# Editing a minibinder against a Polycomb RING finger protein

The target, Polycomb group RING finger protein 5-B-like: MTSPRKHLVKDFNHFITCYVCKGYLIKPTTVTECLHTFCKSCIVQHFEDSNDCPKCGIQVHETNPREMLRLDNTLEEIIFKLVPGLREKEQQQEIEFWRSRKWKENGEGTLSVLVYP

The starting binder, 80 residues long: SEEEQKQLEYFLSVAVEVLLGRAKGYKKNKKIRKLAKELKKNFKKYMKNLKDPKISNKIAKIIMSLLLEMRIELIKAENQ

Co-folded model of the target and the binder:
């Protein structure tokens, strides 16, 4: 009998990673027919050329597999808590975008008051 | 290994906390209530048996199945 620990560790890792991009799930999106979960962007792009689940190969829908997609907000919250700083990093990237835009509007070469450690 | 067991414990603790917290918003949903009750029961058993991996890993498998079922029911409830 194989060790249950190895199976659980493997299942845990797959629980929070996208089979398509191999990274952490971003906007985790579950295919309701087979219950496999991918990044929203990954599965939407995949369905442009296929009606089949990228992981298990079943046909998700005859004509419009996007109808079988649902955001998995519960899983997203779990991942944010397990990966320290991920939520803050995404939020900080949005703040830096707006700060950079304000920089351009106020002129270049002034002292950066916003980014001192 | 001991490291892997600690990682599993941490994962289950976080996942159970999130699911039970979200379940509080759906008290009228019988399926979610039943799954939450089973999740609480099995997580308590898991924590009581951490020193015996044969028992705790068996219970962890049950918890993982419950997590999946609850995620699906929460998705359904959120998309009403």
């Amino acid at each position: 009998m194989t060790s249950p620990r190895k199976h659980l560790v493997k299942d845990f890792n797959h629980f929070i990673t996208c089979y398509v991009c191999k990274g952490y799930l971003i906007k985790p999106t579950t295919v309701t027919e087979c219950l496999h979960t991918f990044c929203k962007s990954c599965i939407v792009q995949h369905f442009e050329d296929s009606n089949d689940c990228p992981k298990c190969g079943i046909q998700v829908h005859e004509t419009n597999p996007r109808e079988m997609l649902r955001l998995d907000n519960t899983l997203e919250e779990i991942i944010f808590k397990l990966v320290p700083g991920l939520r803050e990093k995404e939020q900080q990237q949005e703040i830096e975008f707006w700060r950079s835009r304000k920089w351009k509007e106020n002129g270049e070469g002034t002292l950066s008051v916003l980014v001192y450690p | 290994s001991e490291e892997e067991q600690k990682q599993l414990e941490y994962f289950l603790s976080v996942a159970v906390e999130v699911l039970l917290g979200r379940a509080k918003g759906y008290k009228k949903n019988k399926k979610i209530r039943k799954l939450a009750k089973e999740l609480k029961k099995n997580f308590k058993k898991y924590m009581k048996n951490l020193k015996d991996p044969k028992i705790s890993n068996k219970i962890a498998k049950i918890i993982m199945s419950l997590l999946l079922e609850m995620r699906i029911e929460l998705i359904k409830a959120e998309n009403q």

The site includes the target's N-terminal stretch from S3 to F15, strand residues T30, L35, T37 and R70, and the segment from D72 to L82. The binder meets it with helices 1 and 3. All structures and binding changes here come from a prediction model and its scoring of the interface, with nothing measured in a lab.

Each candidate is built on the current lead, the best design so far, and compared with it. Edits always name binder residues.

## The aromatic patch and the strands

Q: What does F11Q/R71K/I75F do? Binder F11 touches target F12, F15 and L82; R71 pairs with target D72 and hydrogen-bonds to T37; I75 rests on target R70 and D72.

A: Predicted binding is improved, and this becomes the current lead. Q11 hydrogen-bonds to target N13, K71 keeps the salt bridge, and F75 extends to target T30, T32 and L35. The ring may cover the strands better, though no edit can claim sole credit.

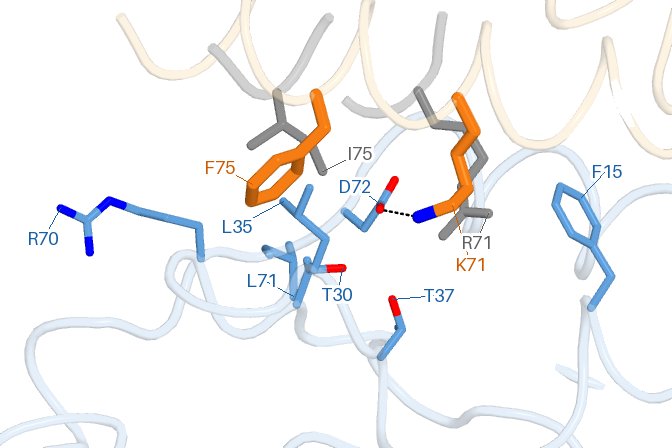
R71K and I75F beside target F15, T30, L35 and D72, with old side chains gray, new ones orange and target residues blue. Only one of the repeated predictions is pictured each time, with dashes for its possible hydrogen bonds; only those that persist from model to model count as bonds in the text.

## The target's N-terminal stretch and central face

Q: How about E4M/A60L/K76E? Binder E4 hydrogen-bonds to target S3 and touches K6, while A60 and K76 graze target L8 and L35, respectively.

A: Predicted binding is essentially unchanged, so the lead stays. M4 reaches target V9 and L60 settles against target L8, but hydrogen bonds to target S3 and N13 disappear. Gains and losses may cancel.

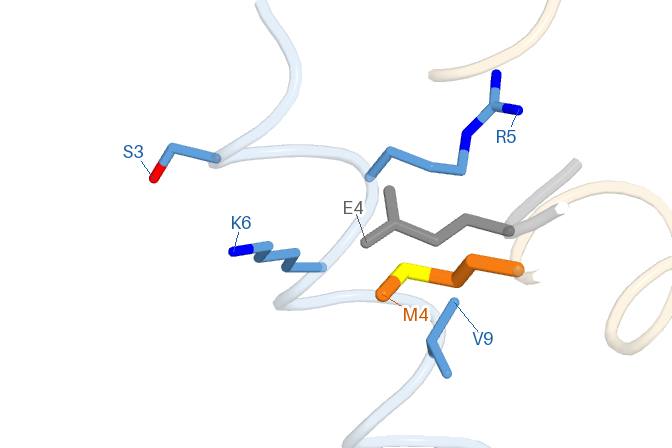
E4M near target S3, R5, K6 and V9.

Q: What follows from P53Y/M64H/E78R? Binder P53 lies against target R5, M64 covers target L8 and F12, and E78 hydrogen-bonds to target T74.

A: Computed binding goes down. Y53 and H64 keep the same partners, while R78 bonds to the backbone of target L71. Histidine may suit the oily patch less well, or reversing the charge near target R70 may cost something.

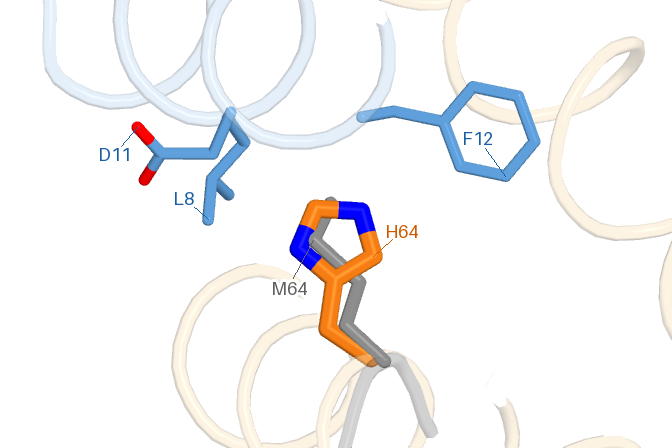
M64H beside target L8, D11 and F12.

Q: How does L8W/K61W/K71V fare? Binder L8 and K61 both touch target L8, and K71 lies on target F15 while pairing with D72.

A: This candidate is inferior by the score. W8 keeps its partners and W61 adds target H7 and D11, but V71 cannot form the salt bridge. The added surface perhaps fails to repay that loss.

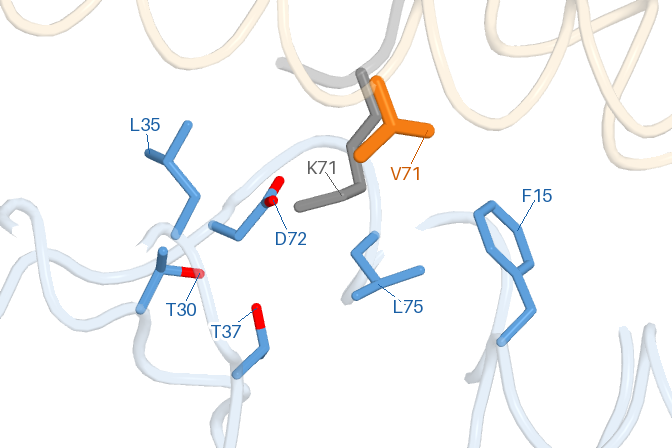
K71V near target F15, D72 and L75.

Q: And L8I/V18I/L68A? Binder L8 contacts target L8 and V9, V18 sits against target E77, I78 and K81, and L68 only brushes target F15.

A: Computed binding holds about level, leaving the lead in place. I8 adds target F12, I18 keeps its neighbours, and A68 remains marginal. The isoleucines probably preserve the existing hydrophobic fit.

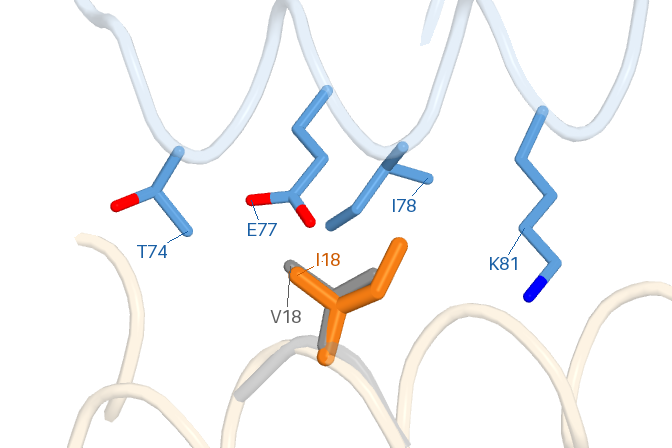
V18I against target E77, I78 and K81.

Q: What happens with L8K/Y10K/A15S? Binder L8 lies on target L8 and V9, Y10 touches target L82 and bonds to the K81 backbone, and A15 nestles against target F12 and I78.

A: Predicted binding is sharply reduced, and the model cannot place the binder reliably. There are no new contacts to read, but putting charged or polar groups against hydrophobic surface is a plausible cause.

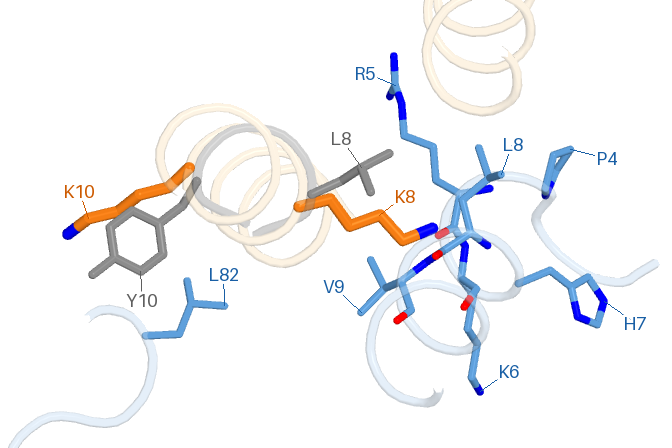
Y10K and L8K, overlaid on the earlier pose, with target L8, V9 and L82.

Q: Where does E4D/Q5L/K44E/L67I land? Binder E4 and Q5 hydrogen-bond to target S3 and R5, respectively. K44, on helix 2, has no lasting target contact, and L67 skims target F12 and F15.

A: It is superior by the score and becomes the current lead, with all four edits carried forward. D4 touches target R5 and K6, L5 lies along target R5, and E44 stays off the interface. Binder I67 and L68 now both rest on target F15. Snugger packing there may help, as may added negative charge facing a basic target.

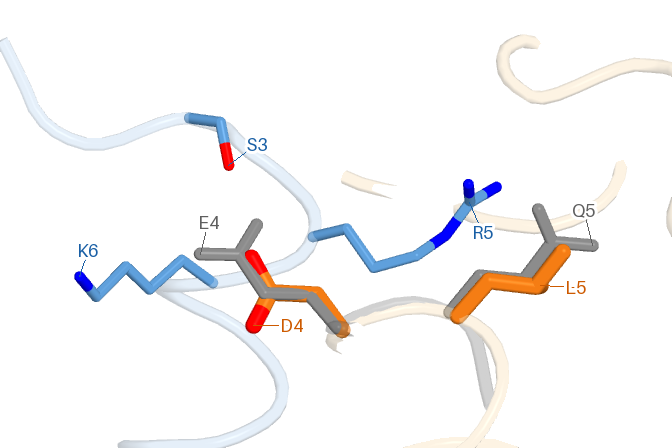
E4D and Q5L beside target S3, R5 and K6.

## Both ends of the site

Q: What comes of D4W/A15R/R22M/E78K? Binder D4 touches target R5 and K6, A15 meets target F12 and I78, R22 pairs with target E77, and E78 hydrogen-bonds to target N73.

A: Computed binding goes down steeply, with no dependable pose. Arginine may not fit the small hydrophobic space at 15, and methionine cannot keep the salt bridge, but the causes cannot be separated.

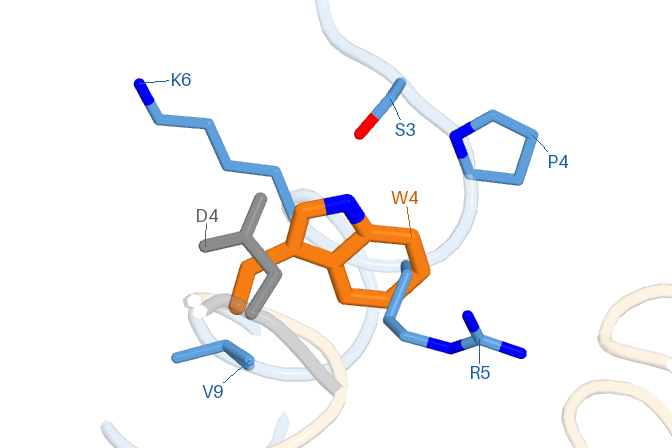
D4W, overlaid on the earlier pose, near target R5, K6 and V9.

Q: What about L5V/P53L/F75Y? Binder L5 rests on target R5, which P53 only grazes, and F75 spans target T30, T32, L35, R70 and D72.

A: The result is far inferior by the score. V5 loses steady contact, L53 meets target H7, and Y75 no longer touches target D72. The added hydroxyl may fit poorly, though these modest changes hardly explain so large a drop.

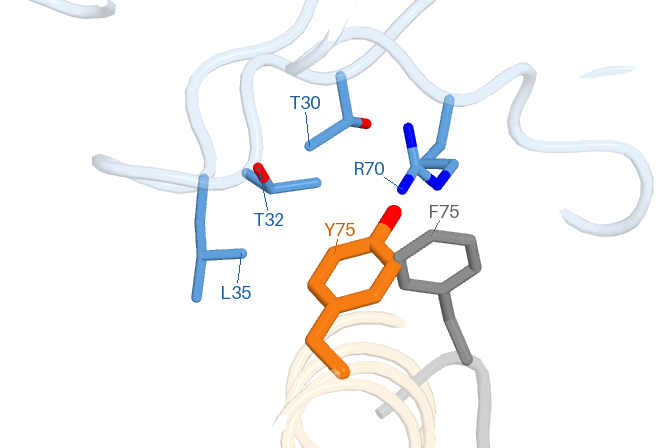
F75Y by target T30, T32, L35 and R70, with the old binder overlaid on the new pose.

Q: How does D4W/V14Y/R22Y/N79Y compare? Binder D4 adjoins target R5 and K6, V14 touches target K81 and L82, R22 pairs with target E77, and N79 meets target R70.

A: Predicted binding is greatly reduced, and no trustworthy pose emerges. Four new aromatic side chains may crowd the interface, and tyrosine cannot supply R22's positive charge.

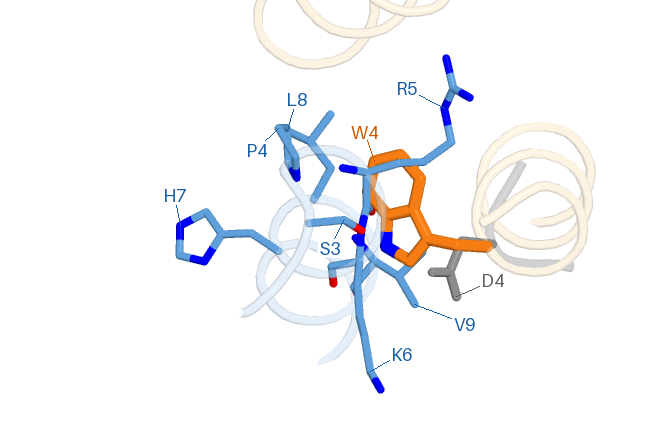
D4W, overlaid on the earlier pose, beside target residues S3 to V9.

Q: What is the effect of L50F/F75W/E78K? Binder L50, in a loop, brushes target R5; F75 covers the strands and target D72; E78 bonds to target N73.

A: Computed binding goes down a long way. The binder shifts, F50 and K78 make no lasting contact, and W75, like Y75, misses target D72. An oversized ring or the lost N73 bond could be responsible.

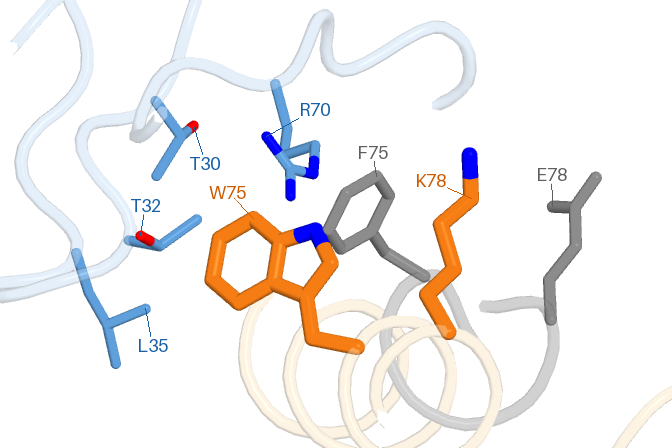
F75W by target T30, T32, L35 and R70, with the old binder overlaid on the new pose.

## Around target F12, F15 and E77

Q: What does L12K/P53E/A60M/L68E change? Binder L12 and L68 rest on target F12 and F15, respectively, while P53 grazes target R5 and A60 grazes target L8.

A: Predicted binding is reduced. K12 and E68 still touch the same rings, M60 meets target L8, and E53 stays peripheral, but binder D4 and Q7 lose their contacts. Lysine may be a poorer partner for target F12 than leucine.

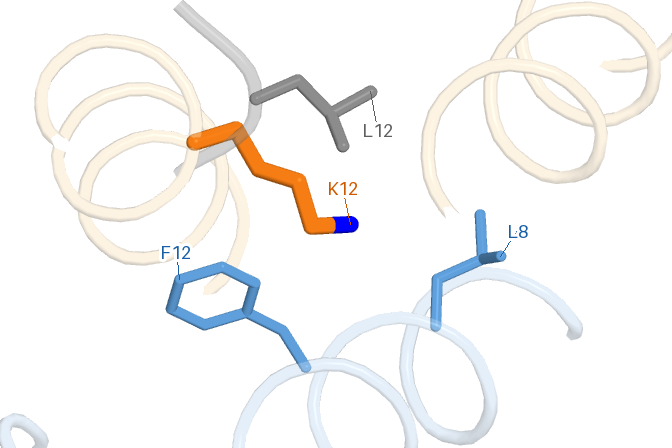
L12K beside target L8 and F12.

Q: And R22L/S56E/L68K/I72L? Binder R22 pairs with target E77, S56 hydrogen-bonds to target R5, L68 touches target F15, and I72 skims target L35.

A: By the score, this one is inferior. L22 touches only target T74, while K68 and L72 meet target L35. New salt bridges join binder E56 to target R5 and binder E17 to target K81, yet they apparently cannot offset losses such as the E77 pairing.

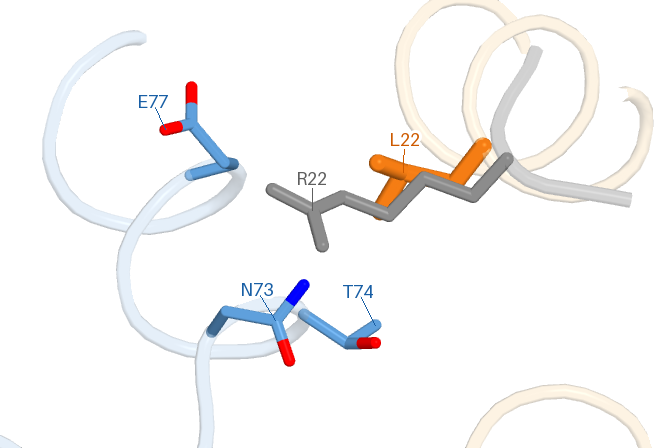
R22L near target N73, T74 and E77.

Q: How does L8K/L12N/L68K turn out? Binder L8 covers target L8 and V9, L12 covers target F12, and L68 covers target F15.

A: Computed binding goes down drastically, and the binder's placement becomes uncertain. Three leucines give way to polar side chains, which probably weakens the hydrophobic centre of the interface.

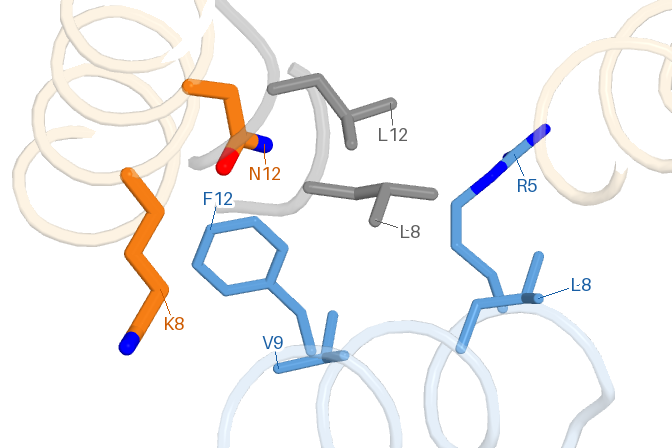
L12N and L8K, overlaid on the earlier pose, with target L8, V9 and F12.

Q: What results from A60E/L68M/K71L/L74F? Binder A60 grazes target L8 and L74 grazes target T74. L68 and K71 share target F15, with K71 also pairing with target D72.

A: Predicted binding is reduced. E60 forms a salt bridge with target R5, M68 stays on target F15, and L71 and F74 both touch target T74. As with K71V, the missing D72 salt bridge is a likely contributor.

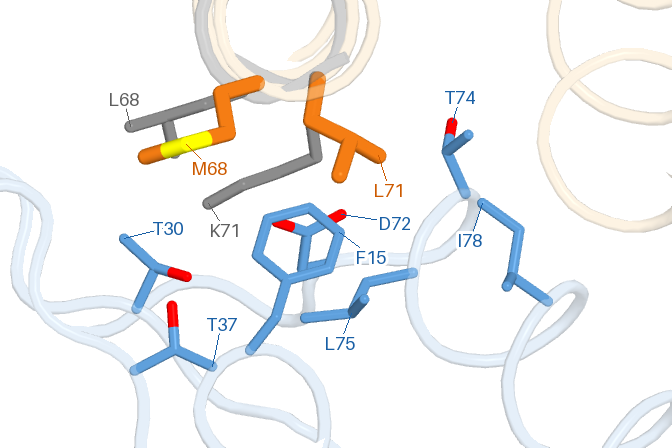
K71L and L68M near target F15, D72, T74 and L75.

## Polar contacts and the strand edge

Q: What does Q11E/R22H/E78K bring? Binder Q11 hydrogen-bonds to target N13, R22 pairs with target E77, and E78 bonds to target N73.

A: It is much inferior by the score. The pose moves, and none of the three new side chains holds a steady contact. These polar links may help set the binder's position.

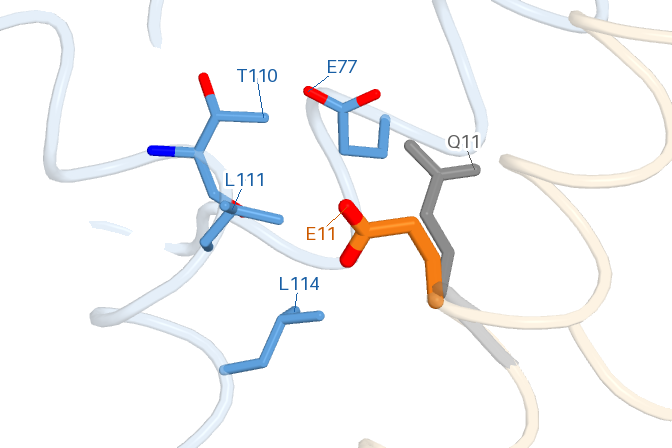
Q11E with target E77, T110, L111 and L114, with the old binder overlaid on the new pose.

Q: What about D4A/L68R/F75L? Binder D4 touches target R5 and K6, L68 lies on target F15, and F75 spreads across the strands to target D72.

A: Predicted binding is about the same, so the lead stands. A4 and R68 keep the same partners, while L75 retains only target T30 and D72. This suggests that position 75 need not be aromatic and that 68 can tolerate a charge.

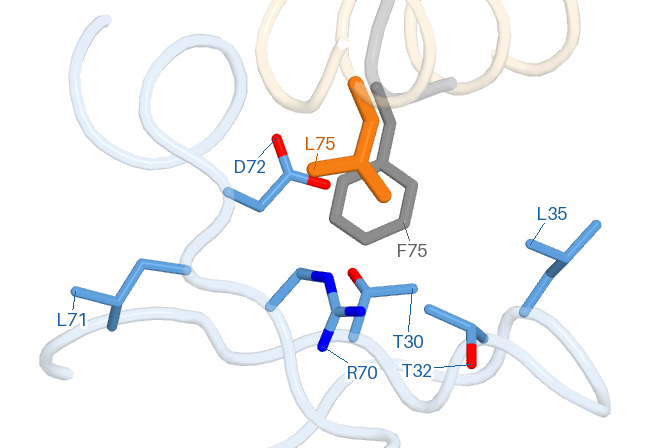
F75L near target T30, L35, R70 and D72.

## What this target wants

The best design carries E4D/Q5L/F11Q/K44E/L67I/R71K/I75F. It is far superior to the start by the score, and its interface is predicted with confidence.

Its sequence: SEEDLKQLEYQLSVAVEVLLGRAKGYKKNKKIRKLAKELKKNFEKYMKNLKDPKISNKIAKIIMSLILEMKIELFKAENQ

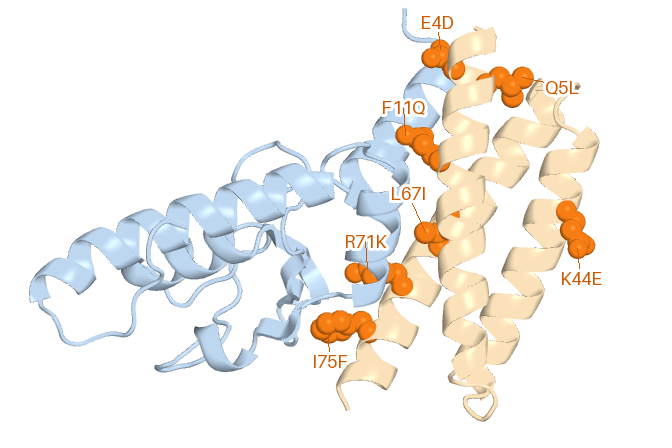
The final complex, with the target pale blue, the binder pale orange and side chains that differ from the start as orange spheres.

Because every candidate combines edits, lessons about single positions are inferences. The predictions favor a hydrophobic centre against target L8, V9, F12, F15 and I78. On the binder, that means leucine or isoleucine at 8, leucine at 12, alanine at 15, valine or isoleucine at 18, and isoleucine at 67. Phenylalanine or leucine at 75 suits the strands, while positions 4 and 68 accept several kinds of side chain.

Around that centre, the predictions favor binder R22 paired with target E77, binder K71 with target D72, and hydrogen bonds from binder Q11 and E78 to target N13 and N73. They weigh against giving up either salt bridge, a positive charge at 78, polar replacements at 8, 12 or 15, tryptophan at 4, and tyrosine or tryptophan at 75.